Q: The target is a Halobacterial output domain-containing protein from Natrialbaceae.

Target sequence: MNTEHLEYEWSETPPSIAIIEAIASLENCPSTELGPTHGIVLSDTIDPEALDRLVTTGESVSVAFSVGEYDVKLTEKMLLVRDT

Starting nanobody sequence: EVQLVESGGRLVRTGGSLRLSCAASGLTVEYSVMSWFRQAPGKEREVVADIRGSSGRTWHADFVKGRFTISRDNAKNTVYLQMNSLKPEDTAVYYCARKRLPYSTGASHWGQGTQVTVSS

The two are predicted to dock like this:
Amino acid sequence: MNTEHLEYEWSETPPSIAIIEAIASLENCPSTELGPTHGIVLSDTIDPEALDRLVTTGESVSVAFSVGEYDVKLTEKMLLVRDT
Amino acid sequence: EVQLVESGGRLVRTGGSLRLSCAASGLTVEYSVMSWFRQAPGKEREVVADIRGSSGRTWHADFVKGRFTISRDNAKNTVYLQMNSLKPEDTAVYYCARKRLPYSTGASHWGQGTQVTVSS
């Protein structure tokens, strides 16, 4: 089971981009390959702009969802990505 | 305030080995994307290796693969670069850096650098 925990400043890095980059790193591929090669497309699961706004503007927001075979959790400072 | 302090750069002979250290404060190395970059005289700064987040996944540039190894000690909040089979073309100032994203070519924070010189 592959797990990634990264700390972010959401004012500096959009959560949607952080998620895609973290999954791409775990897949050992460029982020542009996630859709075509791995069938991983964030927007098929959750609206990326809405996610970014919610996490960036909320102070105590926690969001959890799945994309592909990965469970994703975001909190105030944390991205956790877990391969199921 | 983030501070990154490199040490260990010195003069070594071709074929020699050297270990660089980067002591970090103001960030948590275990939960960061940490990198070594280098800049040779007259050249642009280039990424050498990354170590990424809690997973500890690493990446090494092709020109150092098999010779250099990035590592860390999370308890000491310190990143290392083990450099083996050194060549004159490895002569550069080596920088410790924190990247914003795993695949970024830029960094949010930089150390002051440590000089490595490889002689014939």

A: All structures and outcomes here are computed predictions rather than measurements.

Q: Is predicted binding to the target diminished in the G53W variant?

A: Yes, greatly diminished. The binder's Gly53, in CDR2, only grazes the target's strand at Glu4, His5 and Leu6. With tryptophan, no reliable complex is predicted, possibly because a large ring has no room so near that strand.

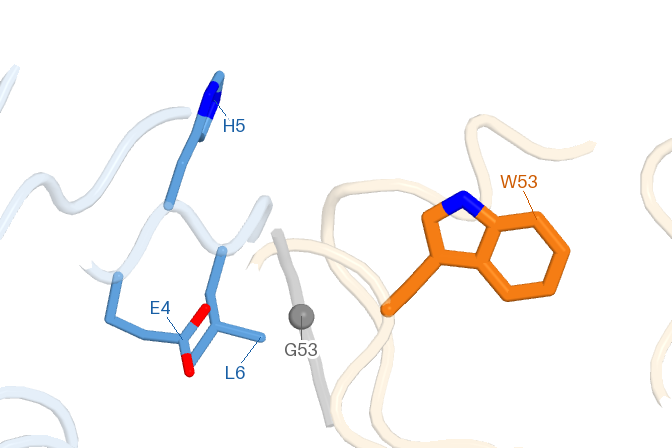
G53W laid onto the earlier pose, with the old side chain gray, the new one orange, and target Glu4, His5 and Leu6 blue. Only one of the repeated predictions is pictured each time, with dashes for its possible hydrogen bonds; the text goes by what most predictions agree on, which may be fewer bonds.

Q: Would swapping the starting design for the R57F variant improve predicted binding?

A: No, it is a setback. Arg57 in CDR2 rests against target Leu26 and hydrogen-bonds to its backbone. Phenylalanine lies against target Asn28 instead, and the binder's Tyr103 gains contact with target Cys29. The ring cannot supply the hydrogen bond, and the new packing apparently fails to compensate.

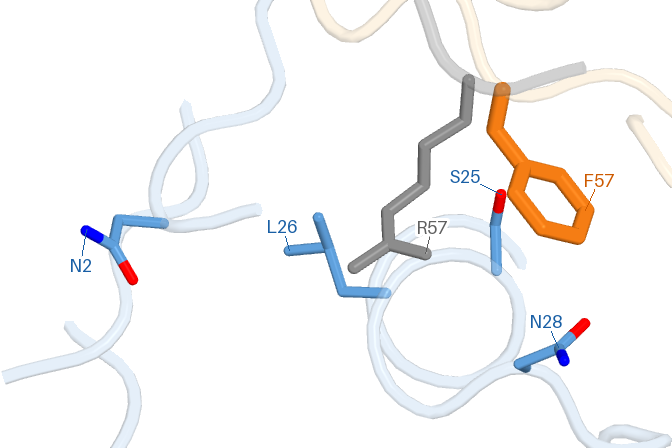
R57F beside target Ser25, Leu26 and Asn28.

Q: Is predicted binding increased, decreased or unchanged by S55E?

A: Sharply decreased. Ser55 in CDR2 hydrogen-bonds to target Glu4 through both backbone and side chain, whereas the variant finds no dependable placement. A longer, negatively charged side chain probably repels that glutamate.

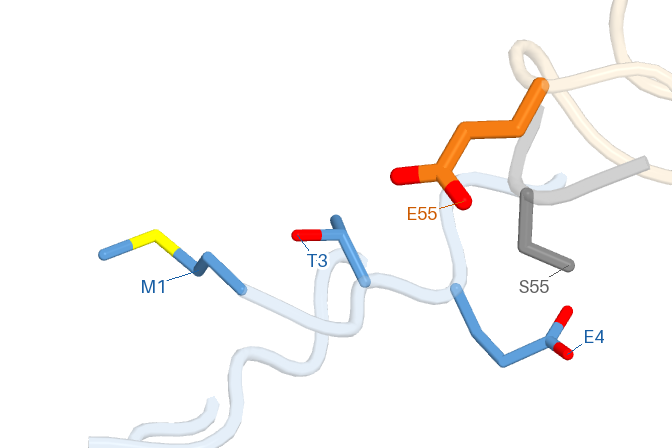
S55E beside target Met1, Thr3 and Glu4.

Q: Were the binder to carry P102H, how would it fare?

A: It is predicted to fare worse than the start, which remains the best design so far. Pro102 in CDR3 sits against target Glu21 and Ser25, while histidine only brushes target Glu12, Ile17 and Glu21. The binder's Tyr103 also loses its hydrogen bond to the target's Ala24 backbone and its packing against Ser25. Proline's rigid ring may hold the loop in a shape that presents this tyrosine.

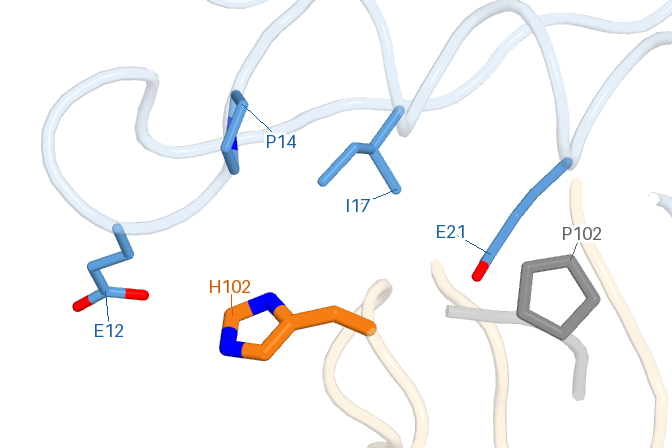
P102H, with the old binder laid onto the new pose, beside target Glu12, Ile17 and Glu21.

Q: Does R57K diminish predicted binding?

A: No, it enhances it, and this variant becomes the best design so far. Lysine gives up arginine's hydrogen bond to the target's Leu26 backbone, but lies against Ser25 and Leu26 and hydrogen-bonds to the target's Asn28. Taken with the phenylalanine result, this suggests that the end of the target's helix suits a flexible hydrogen-bond donor, with lysine the better fit.

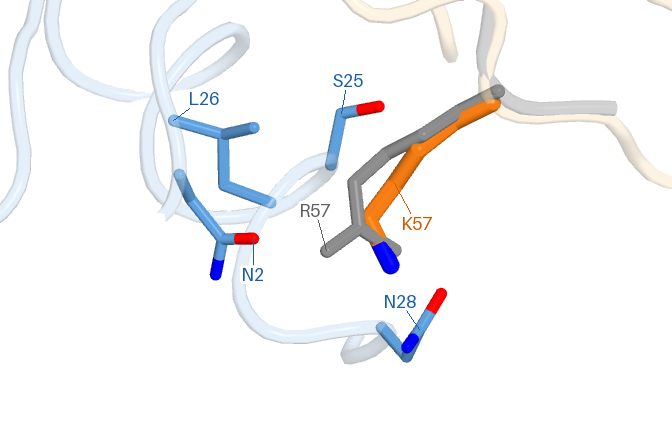
R57K beside target Ser25, Leu26 and Asn28.

Q: With Lys57 in place, would adding R100L improve predicted binding?

A: Yes, it is an improvement, and it is carried forward. Arg100 in CDR3 forms a salt bridge with target Glu12, whereas leucine only skims target Tyr8, Glu12 and Thr13. However, the binder's Arg98 now pairs with Glu12 and hydrogen-bonds to the backbone of target Glu7. The benefit may therefore be indirect, with a nearby arginine taking over the charge pairing.

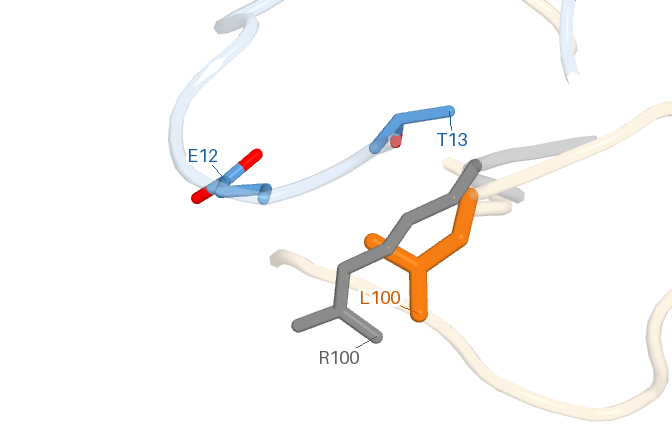
R100L beside target Glu12 and Thr13.

Q: Classify the predicted effect of adding L101S: is binding increased, decreased or unchanged?

A: Increased, so the best design so far becomes R57K+R100L+L101S. Leu101 in CDR3 nestles against target Thr13, Ile17, Ala18 and Glu21, and serine trades that packing for a hydrogen bond to Glu21. The binder's Val33 now meets target Leu6, and its Leu100 rests against target Glu12 and makes a backbone hydrogen bond to Thr13. Meanwhile, its Lys57 and Pro102 lose their packing against target Ser25. A small hydroxyl side chain plausibly suits the glutamate and lets the loop settle differently.

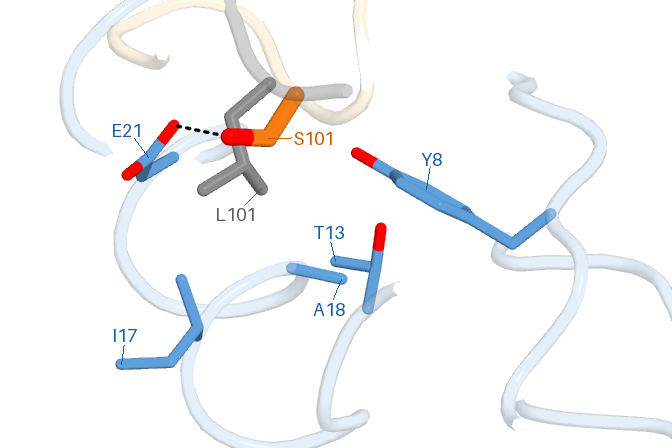
L101S beside target Thr13, Ile17, Ala18 and Glu21.

Q: Were that design to carry S101F, how would it fare?

A: Far worse, by prediction, so serine stays. Ser101 hydrogen-bonds to target Glu21, but with phenylalanine no convincing complex emerges. The ring has no hydroxyl to offer and may crowd a site where even leucine does less well than serine.

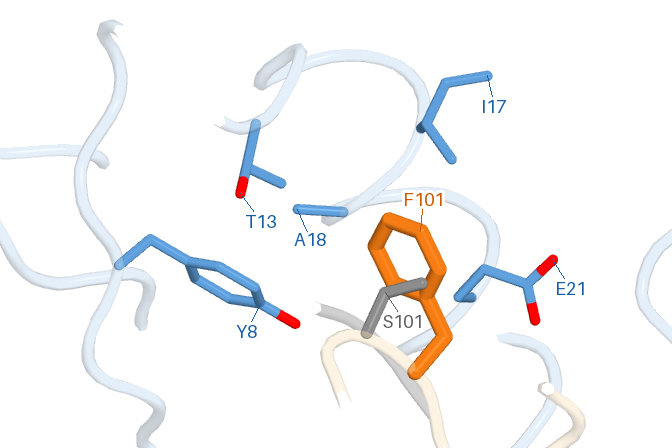
S101F beside target Thr13, Ile17, Ala18 and Glu21.

Q: Is modelled binding diminished in the Y103R variant?

A: Yes, severely. Tyr103 in CDR3 lies across target Glu21, Ala24, Ser25 and Pro30, and hydrogen-bonds to the target backbone at Ala24, Ser25 and Cys29. Its own backbone bonds to Glu21. Arginine preserves the Glu21 and Cys29 interactions but loses the rest. Positive charge seems a poor substitute for a flat, hydroxyl-bearing ring here, even on an acidic target.

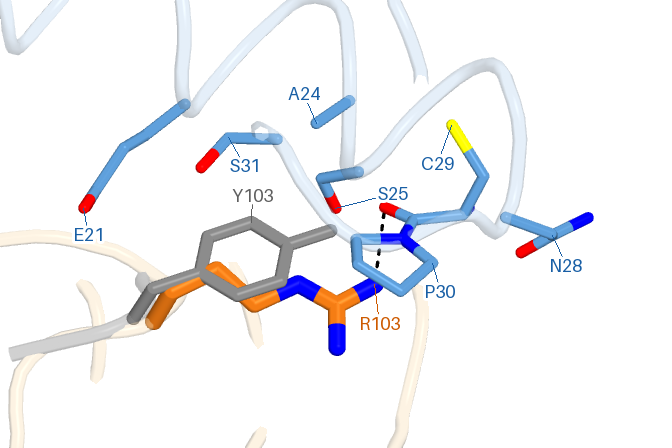
Y103R beside target Glu21, Ala24, Ser25, Cys29 and Pro30.

Q: Would swapping the best design so far for the S54P variant improve predicted binding?

A: No, it is a major setback. Ser54 in CDR2 uses both backbone and hydroxyl to hydrogen-bond with target Glu4 and the His5 backbone, and it also rests against His5. The proline variant cannot be placed with confidence. Proline has neither a backbone NH nor a hydroxyl, so it probably dismantles this pairing with the strand.

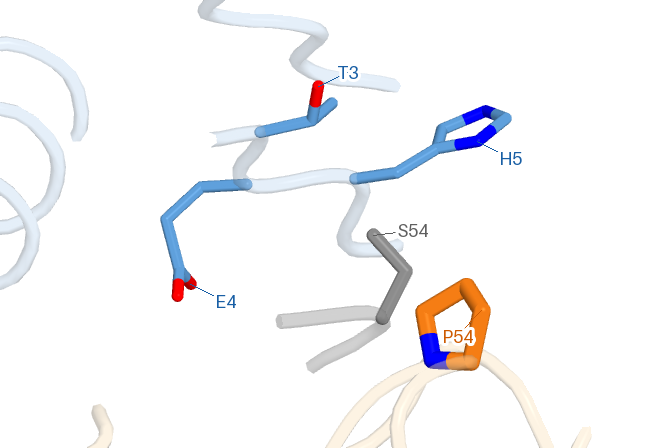
S54P beside target Thr3, Glu4 and His5.

Q: Does T28I leave predicted binding increased, decreased or unchanged?

A: Essentially unchanged, so threonine stays. The binder's Thr28, in CDR1, makes only glancing contact with target Glu7, as does isoleucine. The position appears too peripheral for this change in polarity to matter.

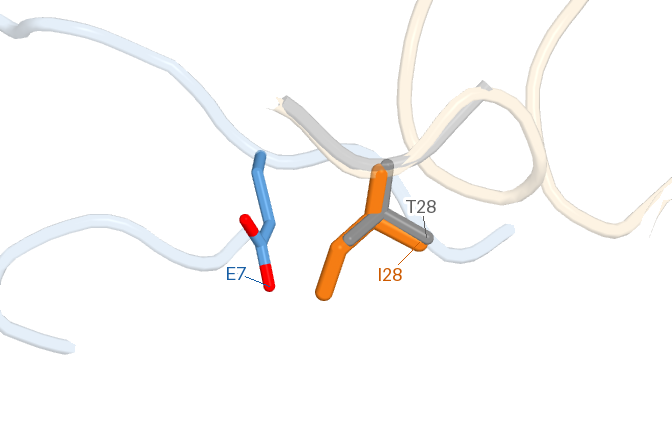
T28I beside target Glu7.

Q: How would a binder carrying R52N fare against the best design so far?

A: It is expected to bind far less well. Arg52 in CDR2 hydrogen-bonds to target Ser25. Asparagine loses that bond and only grazes target Glu4 and Leu6, presumably because it is too short to reach the helix.

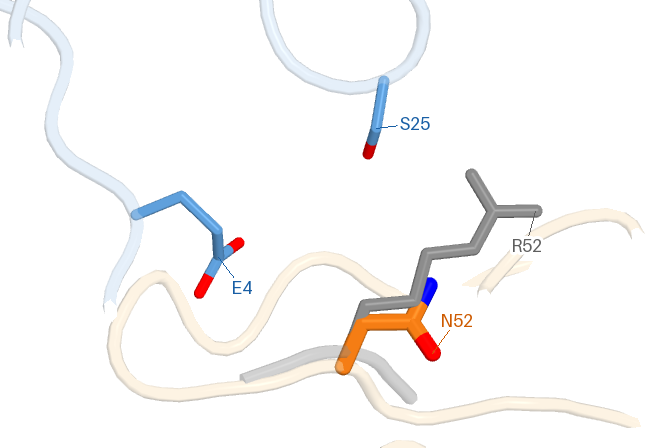
R52N beside target Glu4 and Ser25.

Q: Is predicted binding diminished with S54T?

A: No, it is about the same, and serine is retained. Threonine reproduces serine's hydrogen bonds to target Glu4 and His5, along with the packing against His5. Set beside the proline result, this suggests that the hydroxyl and an ordinary backbone matter, while an extra methyl group is tolerated.

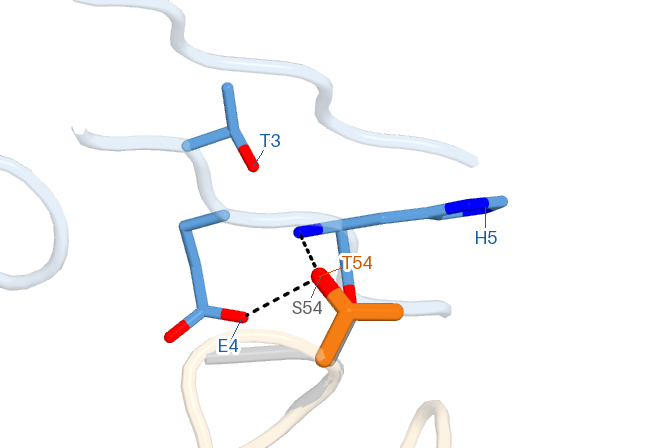
S54T beside target Thr3, Glu4 and His5.

Q: Would moving to the Y31N variant improve predicted binding?

A: No, it is a lateral change and is not carried forward. Tyr31 in CDR1 lies against target His5 and Glu7, with a backbone-to-backbone hydrogen bond to Glu7. Asparagine keeps these contacts and adds side-chain hydrogen bonds to both residues. The contacts alone do not explain why the added bonds bring no gain.

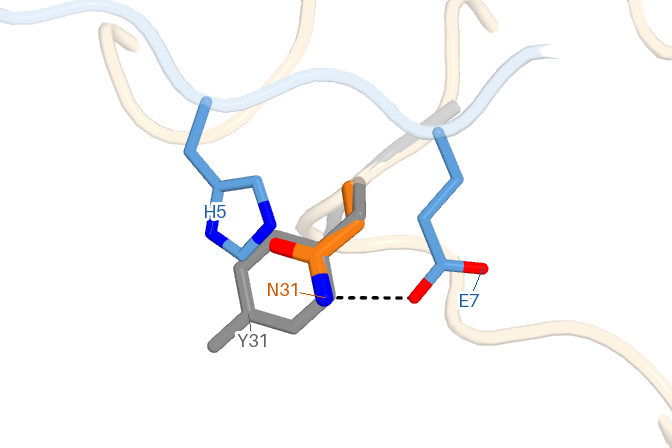
Y31N beside target His5 and Glu7.

Q: Classify the predicted effect of R52H on binding as increased, decreased or unchanged.

A: Greatly decreased. Like arginine, histidine hydrogen-bonds to target Ser25, and it also meets target Leu6, while the binder's Lys57 gains a bond to that serine's backbone. But the binder loses Val33's packing against target Leu6, Ser54's side-chain bond to target Glu4, and Tyr103's bond to the target's Ala24 backbone. Reaching the helix with a shorter side chain may pull the surrounding loops out of position.

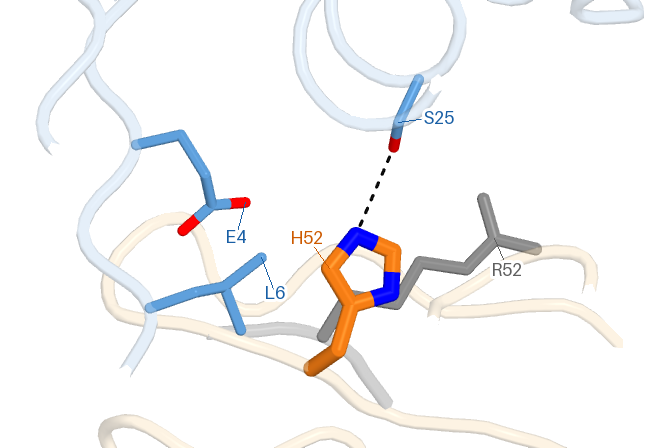
R52H beside target Glu4, Leu6 and Ser25.

Q: Were the binder to carry P102R, how would it fare?

A: The prediction puts it far below the best design so far. Pro102 sits against target Glu21, and arginine yields no trustworthy bound arrangement, although its charge could in principle complement that glutamate. As with histidine, losing proline's compact shape and backbone restraint is a plausible cause.

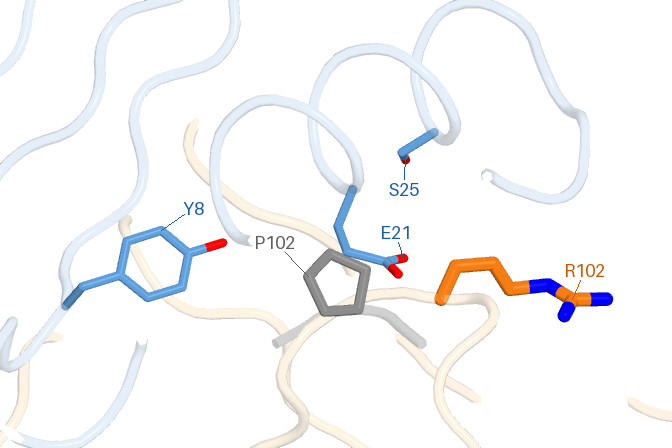
P102R beside target Tyr8, Glu21 and Ser25.

Q: Which design ranks best overall?

A: R57K+R100L+L101S, which has a confidently modelled interface and is predicted to bind far better than the start.

Final sequence: EVQLVESGGRLVRTGGSLRLSCAASGLTVEYSVMSWFRQAPGKEREVVADIRGSSGKTWHADFVKGRFTISRDNAKNTVYLQMNSLKPEDTAVYYCARKLSPYSTGASHWGQGTQVTVSS

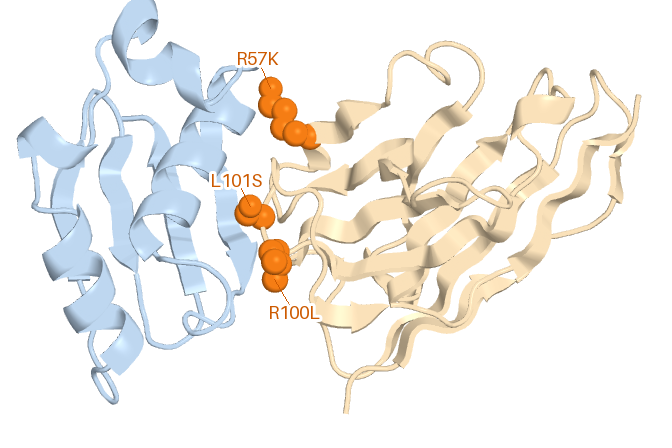
The whole final complex, with the target pale blue, the binder pale orange, and the side chains that differ from the start as orange spheres.

Q: What does this target want from a binder?

A: The predictions favor a binder that engages both the target's strand from Glu4 to Glu7 and its helix around Glu21 to Leu26.

Along the strand, they favor small CDR2 residues: glycine at 53, serine or threonine at 54, and serine at 55. Binder position 31 adds a backbone hydrogen bond with either tyrosine or asparagine, and Val33 rests against target Leu6.

On the helix side, they favor the binder's long Arg52 reaching target Ser25, and Lys57 bonding to target Asn28. In CDR3, they prefer leucine to arginine at 100, followed by a small hydrogen-bonding serine at 101, a rigid proline at 102, and a tyrosine at 103 that both packs and bonds to the target backbone.

They disfavor bulky rings at binder positions 53 and 101, proline at 54, glutamate at 55, phenylalanine at 57, shorter side chains at 52, and histidine at 102. Arginine at 102 or 103 also fares poorly, which suggests that local fit matters more on this acidic surface than added positive charge.